The target is L-xylulose reductase.

Target sequence: MELGLQGRRALVTGAGKGIGRGTVQALHAAGARVVAVSRTQADLDSLVRECPGIEPVCVDLGNWEATERALGSVGPVDLLVNNAGVALLQPFLEVTKEACDTSFNVNLRAVIQVSQIVAGGLIARGVPGAIVNVSSQASQRAVTNHSVYCSTKGALDMLTKVMALELGPHKIRVNAVNPTVVMTPMGQANWSDPHKAKTMLDRIPLGKFAEVEHVVDAILFLLSDRSGMTTGSTMPVDGGFLAT

Starting minibinder: MRLTEEEFELIADAVEYREDDPDGFMNAMYFLDDYDDDDARLLRRYMQAGDVEGVEELARELYEASR

The predicted pose of the binder on its target:
Amino acid sequence: MELGLQGRRALVTGAGKGIGRGTVQALHAAGARVVAVSRTQADLDSLVRECPGIEPVCVDLGNWEATERALGSVGPVDLLVNNAGVALLQPFLEVTKEACDTSFNVNLRAVIQVSQIVAGGLIARGVPGAIVNVSSQASQRAVTNHSVYCSTKGALDMLTKVMALELGPHKIRVNAVNPTVVMTPMGQANWSDPHKAKTMLDRIPLGKFAEVEHVVDAILFLLSDRSGMTTGSTMPVDGGFLAT
Amino acid sequence: MRLTEEEFELIADAVEYREDDPDGFMNAMYFLDDYDDDDARLLRRYMQAGDVEGVEELARELYEASR
Repeated sequence: MELGLQGRRALVTGAGKGIGRGTVQALHAAGARVVAVSRTQADLDSLVRECPGIEPVCVDLGNWEATERALGSVGPVDLLVNNAGVALLQPFLEVTKEACDTSFNVNLRAVIQVSQIVAGGLIARGVPGAIVNVSSQASQRAVTNHSVYCSTKGALDMLTKVMALELGPHKIRVNAVNPTVVMTPMGQANWSDPHKAKTMLDRIPLGKFAEVEHVVDAILFLLSDRSGMTTGSTMPVDGGFLAT
Repeated sequence: MRLTEEEFELIADAVEYREDDPDGFMNAMYFLDDYDDDDARLLRRYMQAGDVEGVEELARELYEASR
């Protein structure tokens, strides 16, 4: 593979399922060393069996002190994927303090803390690096019952730009990916009705939902030196949804 | 509302792994939005609260009632 990821060391948050798990698997297949971070030990155990040699770290990223202890000693990391996140969906007038706090702690504050640890290590070693934040089309398009989720992802897009501005002098690139609806097993059940699927797909120029692999491919490109002049971007992986 | 065995398992997984797979969780919420009975409303409330035990117990009851 020409992405040049062999021998690089990557850290992936939210690594137990979905985009995060797919990213770990693709990085491992590309010859990278991977630190896989999840709060779910069982998912990490299964991932280690599938991808021998990855380094599991079980921690709740919503807990600042636990994160500092778990990640402060992982050693040098060149590449970071901030994928952990929650989507606690509530009508705006029913948003709870707890859902709001949890969402900001995981979707935004954890990104700041983990990125400080990784970027700080890169700067101390004087070596280049790359960070990809997994955002969403919801950072730019309002969705009913998503007020907190949309807010955290909108903030994440702006954080991406500020990180690129401040970390660029240290040869650290920072980008986001912004997927549309990503097809999961539950998504296959939900979207199996052609009439229901059509109401969303009519808004997507390519006429289909994103698959995990579509997002993973964009992430790997943005981690790689093939995107060496790309920083501060928020890259849609949305079939054109945000263009309409 | 009724749940197939597959739907029950997918909903339970969506809640348990919601922090690693928010897309799965959102798709589960979209699935439940098609239903407007009292069971669906209660299940959505448990999911919105992150109440893993409540979701698993109610989803299992809805699956078993459909057998």

All structures and changes in binding described here are computed predictions, not measurements.

The first candidate has tyrosine in place of both Leu10 and Met29. In the starting binder, Leu10 on helix 1 rests against the target's Pro185 and Met186, and Met29 on helix 2 against its Leu89. What follows for predicted binding is a large impairment. The variant cannot be placed reliably on the target, so its contacts are unknown. The rings may be too bulky, but neither can be blamed alone.

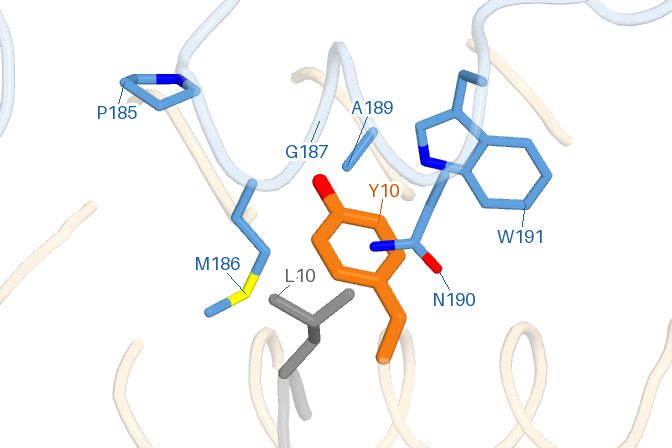
Tyrosine in place of Leu10, with the old side chain gray, the new one orange and target residues, including Pro185 and Met186, blue. These views use one predicted model apiece and draw its polar contacts as dashes; the discussion ignores those that don't recur across predictions.

The next candidate has aspartate in place of Ala28, a helix 2 residue touching the target's Met186. When you put this into the binder, predicted affinity falls steeply. No dependable complex emerges. A likely reason is the cost of burying a charge against a nonpolar side chain, where there may also be little room.

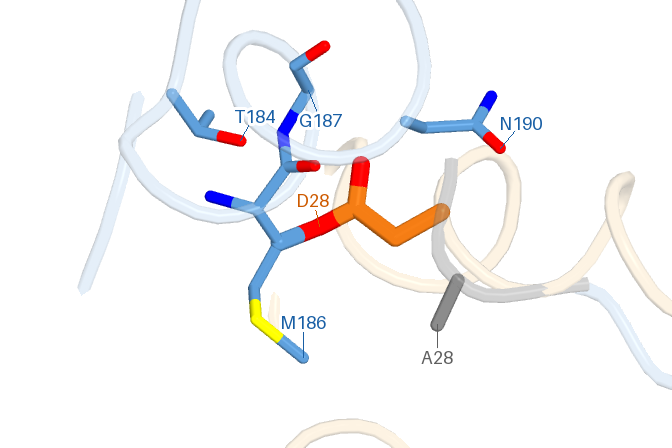
Aspartate in place of Ala28, near the target's Thr184 and Met186.

Asparagine in place of Asp20 comes with methionine in place of Asp23. Asp20, ending helix 1, lies against the target's Gly14, Gly16 and Lys17 and hydrogen-bonds to its Ser38 and Gly16 backbone. Asp23 on helix 2 touches the target's Val182. With these mutations, modelled affinity falls. Met23 spreads over the target's Val181, Val182 and Thr184, but Asn20 trades the old contacts for a hydrogen bond to its Thr40, and binder Glu19 loses a backbone bond to target Gly85. The glycine-rich loop probably prefers a carboxylate, although the mutations are not separated.

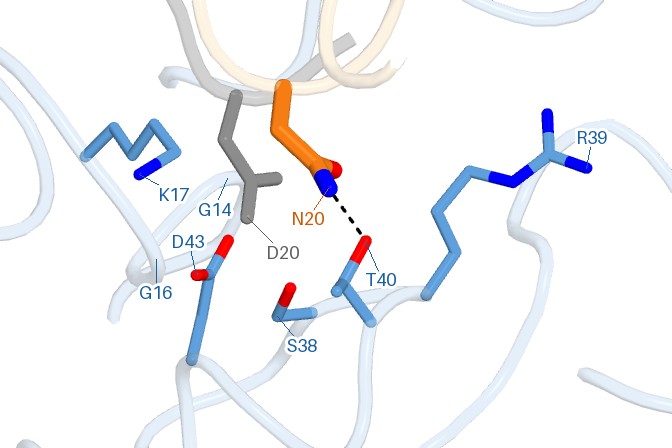
Asparagine in place of Asp20, with the target's Gly16, Ser38 and Thr40.

On helix 2, tyrosine in place of Asn27 is paired with valine in place of Phe31. Asn27 hydrogen-bonds to the target's Thr184, Trp191 and Val182 backbone, while Phe31 leans on its Met186 and Asn190. Against the incumbent, still the starting design, predicted affinity is far lower. The binding geometry is uncertain. Tyrosine is unlikely to reproduce the compact amide's bonds, and valine offers less surface than a ring, so either could contribute.

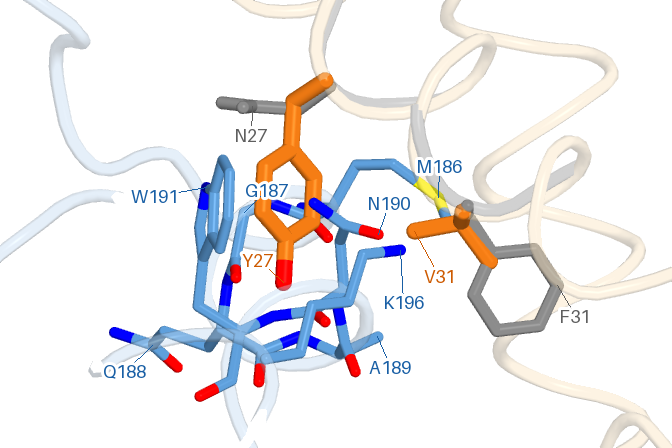
Tyrosine in place of Asn27 and valine in place of Phe31, overlaid on the earlier design's pose beside the target's Met186, Asn190 and Trp191.

Another candidate has phenylalanine in place of Ile11, which only grazes the target's Met186 from helix 1, and isoleucine in place of Phe31, which lies against that same methionine. In the prediction it looks like a much worse binder than the incumbent. There is no trustworthy arrangement to inspect. Crowding at position 11 and a poorly fitting branched side chain at 31 are both plausible.

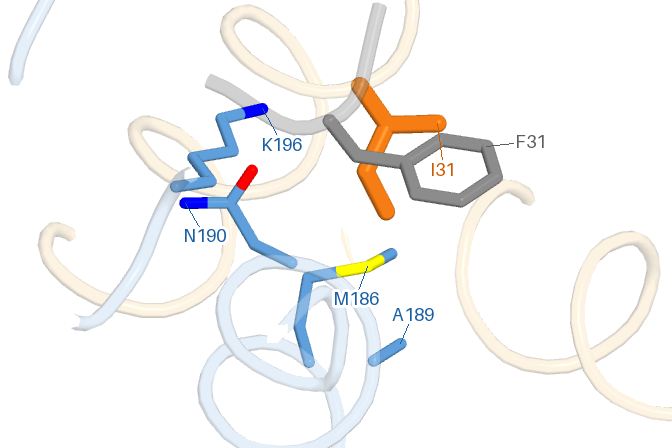
Isoleucine in place of Phe31, near the target's Met186 and Asn190.

Lysine in place of Leu10 and leucine in place of Phe31 both alter residues that touch the target's Met186. There is reason to expect weaker binding. Lys10 still reaches the target's Pro185 and Leu31 its Asn190, but neither meets Met186, and binder Asp34 no longer rests against target Lys196. Uncovering the methionine may explain the loss.

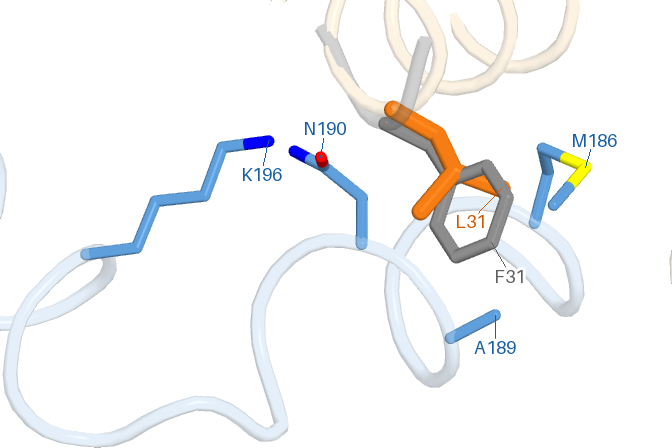
Leucine in place of Phe31, with the target's Met186, Asn190 and Lys196.

The binder is next changed by glutamate in place of Tyr30 and tryptophan in place of Phe31. Tyr30 hydrogen-bonds to the target's His146 and touches its Trp191, alongside Phe31 on the target's Met186 and Asn190. The computed result is impaired binding. Trp31 preserves the phenylalanine's contacts, whereas Glu30 touches the target's Asn190 and Trp191 but loses His146 and a backbone bond to Lys196. A charge may suit this aromatic patch poorly, though the larger tryptophan could also carry a cost.

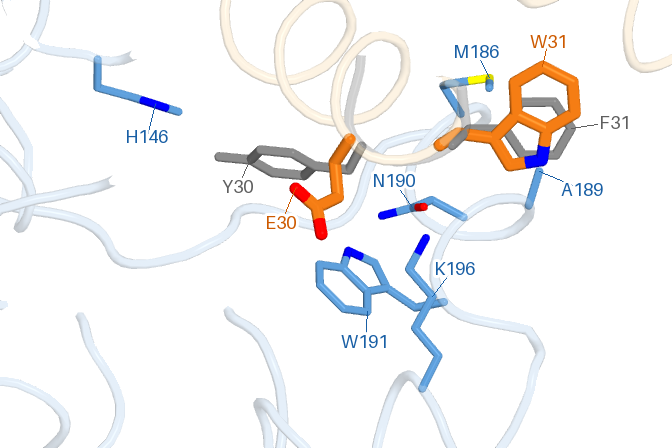
Glutamate in place of Tyr30 and tryptophan in place of Phe31, near the target's His146, Met186 and Trp191.

Serine in place of Tyr17 removes a helix 1 ring that lies across the target's Lys17, Thr40 and Asp43. When you make this mutation, predicted affinity rises sharply, and the candidate becomes the incumbent. Ser17 hydrogen-bonds to the target's Lys17 and Asp43. The binder's Glu16, Asp20 and Asp21 gain contacts with the target's Thr40, Asn83 and Gly18, respectively, although Leu10 leaves target Met186 and Asp20 leaves target Lys17. A small hydroxyl side chain probably suits this charged spot and lets its neighbors settle closer.

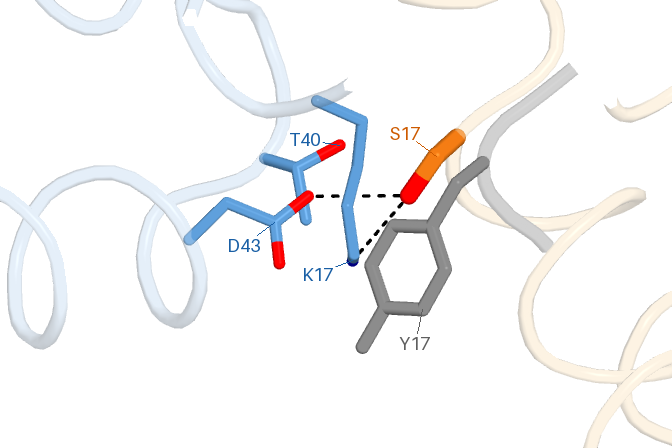
Serine in place of Tyr17, with the target's Lys17, Thr40 and Asp43.

With Ser17 carried forward, leucine goes in place of Glu16, which touches the target's Thr40. Modelled affinity stays about where it was, and the mutation is not kept. Leu16 also touches Thr40 and adds a backbone hydrogen bond to it, suggesting that this contact does not need a charge.

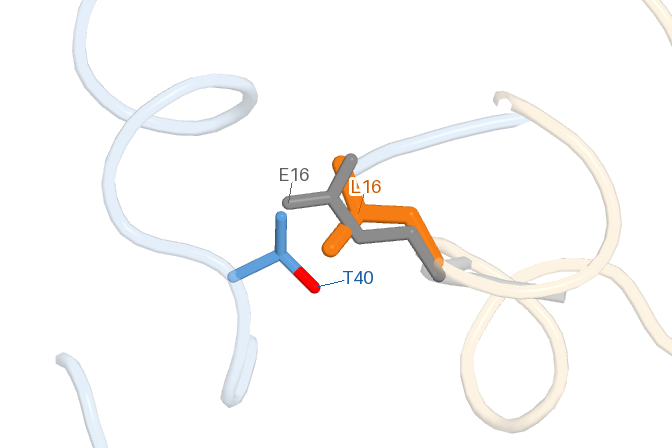
Leucine in place of Glu16, beside the target's Thr40.

Glutamine in place of Asp23 lengthens and neutralizes a side chain next to the target's Val182. Predicted affinity is similar to that of the incumbent, which stays. Gln23 additionally reaches the target's Ile19, while the binder's Glu19 and Gln48 lose touch with its Val106 and Leu88, respectively. The gain and losses may cancel.

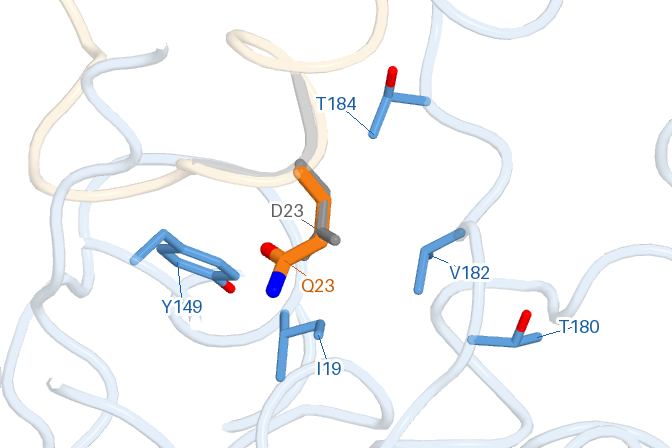
Glutamine in place of Asp23, near the target's Ile19 and Val182.

Phenylalanine in place of Leu10, now touching the target's Pro185, comes with threonine in place of Ile11, at the edge of its Met186. This variant is predicted to be a much poorer binder than the incumbent. It finds no convincing placement. As with tyrosine earlier, a ring at position 10 may not fit, but both candidates carry a second mutation, and losing nonpolar bulk at 11 could matter here.

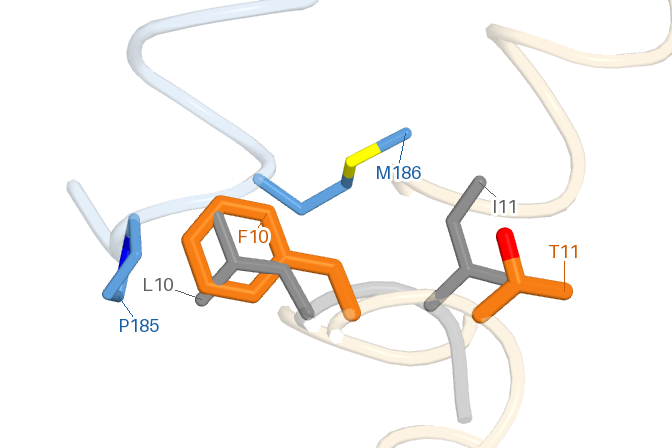
Phenylalanine in place of Leu10 and threonine in place of Ile11, by the target's Pro185 and Met186.

Helix 2 next receives glutamate in place of Gly24, which scarcely reaches the target's Thr184 and Met186, and glutamine in place of Met29, which rests on its Leu89. There is reason to expect stronger binding, and both mutations join Ser17 in the new incumbent. Glu24 lies along the target's Thr184, Pro185 and Met186, hydrogen-bonding to the threonine and the methionine's backbone. A helix begins there, and such exposed backbone NH groups generally welcome a carboxylate. Gln29 stays against the target's Leu89 and bonds to the backbone of its Ala87 and Leu89. Either set of new bonds could account for the gain.

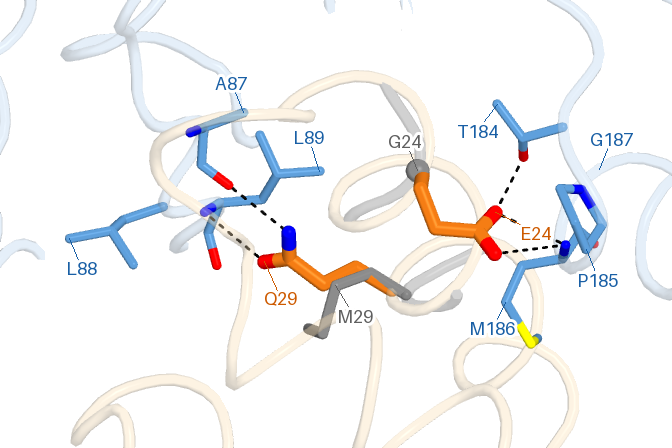
Glutamate in place of Gly24 and glutamine in place of Met29, with the target's Ala87, Leu89, Thr184 and Met186.

Phenylalanine in place of Asp23, beside the target's Val182, is combined with leucine in place of Tyr30, which now touches its Leu89, His146 and Trp191. What follows for predicted binding is little net effect, so the incumbent stands. Phe23 adds contacts with the target's Ile19 and Pro179. Leu30 keeps Leu89 but gives up Trp191 and His146, which binder Met26 now touches. Either the changes offset each other or both positions tolerate these nonpolar residues.

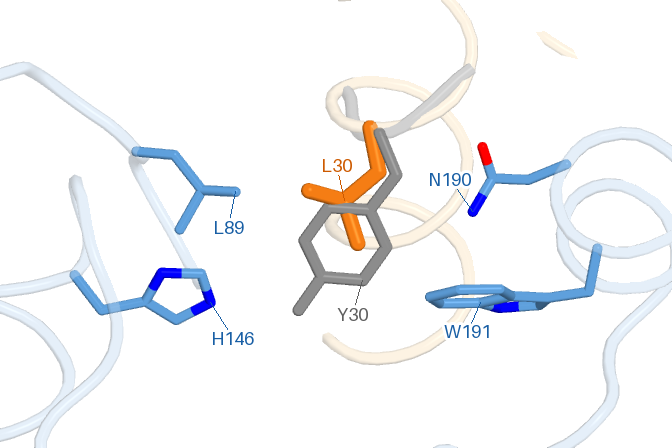
Leucine in place of Tyr30, near the target's Leu89, His146 and Trp191.

Alanine in place of Phe25 trims a helix 2 side chain that covers the target's Val86, Ala87 and Leu88. When you put it into the binder, computed affinity falls. Ala25 only brushes Ala87, and binder Arg18 loses contact with Val86. The ring probably contributes by burying this nonpolar loop.

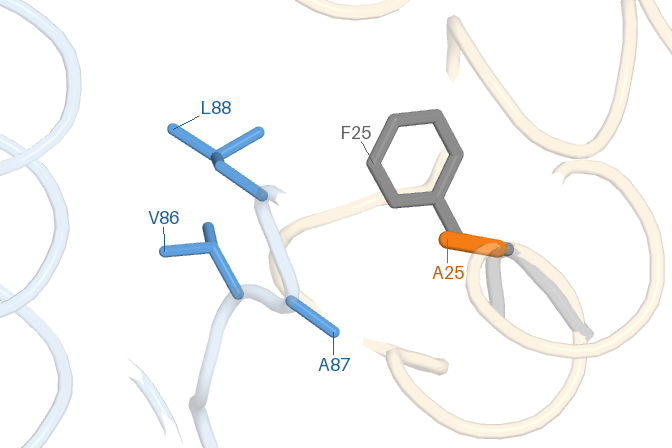
Alanine in place of Phe25, facing the target's Val86, Ala87 and Leu88.

Proline goes in place of Arg18, a helix 1 residue lying against the target's Val86. With this mutation, predicted affinity drops a long way. Pro18 hardly meets the target's Gly85 and Val86. Despite new polar contacts elsewhere, binder Ser17 loses its bond to target Lys17, and binder Phe25 leaves Val86. Proline lacks a backbone NH and may distort the turn that positions the binder's Ser17, Glu19 and Asp20.

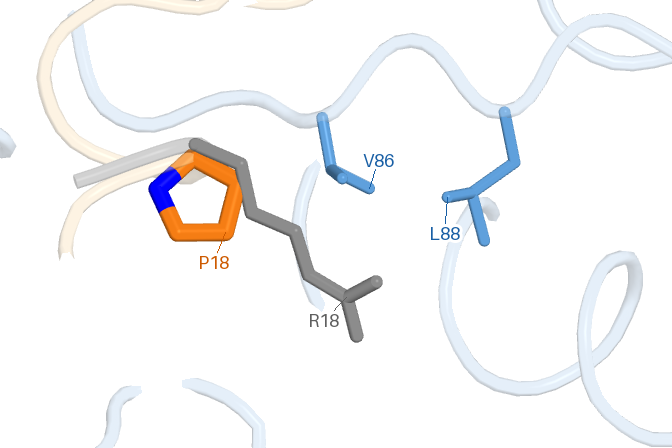
Proline in place of Arg18, near the target's Val86 and Leu88.

Proline in place of Ala28 alters the helix 2 contact with the target's Met186. Predicted affinity is far lower than the incumbent's. Pro28 still touches the methionine, but binder Ile11 does not, and the binder's Asp23 and Asn27 both lose their contacts with target Val182. A disturbed helix is the likely cause.

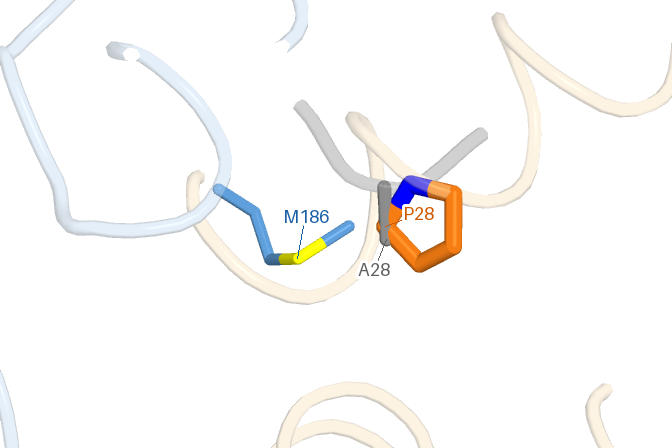
Proline in place of Ala28, beside the target's Met186.

The best design overall has serine in place of Tyr17, glutamate in place of Gly24 and glutamine in place of Met29. Its interface is modelled with confidence, and it is predicted to bind far better than the start.

Final sequence: MRLTEEEFELIADAVESREDDPDEFMNAQYFLDDYDDDDARLLRRYMQAGDVEGVEELARELYEASR

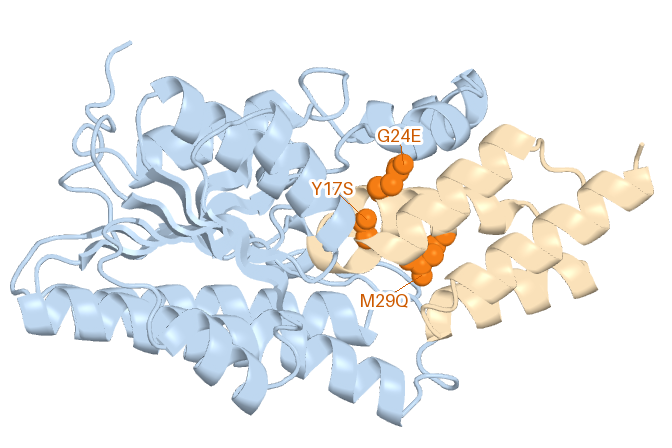
The whole final complex, with the target pale blue, the binder pale orange and the side chains that differ from the start as orange spheres.

The predictions favor a binder that meets this target's loops with well-placed hydrogen bonds. The clearest preference is for a small, polar serine at binder position 17, facing the target's Lys17 and Asp43. Glutamate at 24 and glutamine at 29, both bonding to target backbone, are favored as a pair. The binder's Asp20 and Asn27 seem worth keeping, though the evidence comes from double mutations.

They also favor nonpolar cover: binder Phe25 over the target's Val86 to Leu88, and a small Ala28, probably with Leu10 and Phe31, around its Met186. Binder positions 16 and 23 look tolerant, and 30 accepts leucine when 23 is phenylalanine. The predictions argue against proline at 18 or 28, aspartate at 28 and removing the ring at 25, and less certainly against an aromatic ring at 10 or glutamate at 30.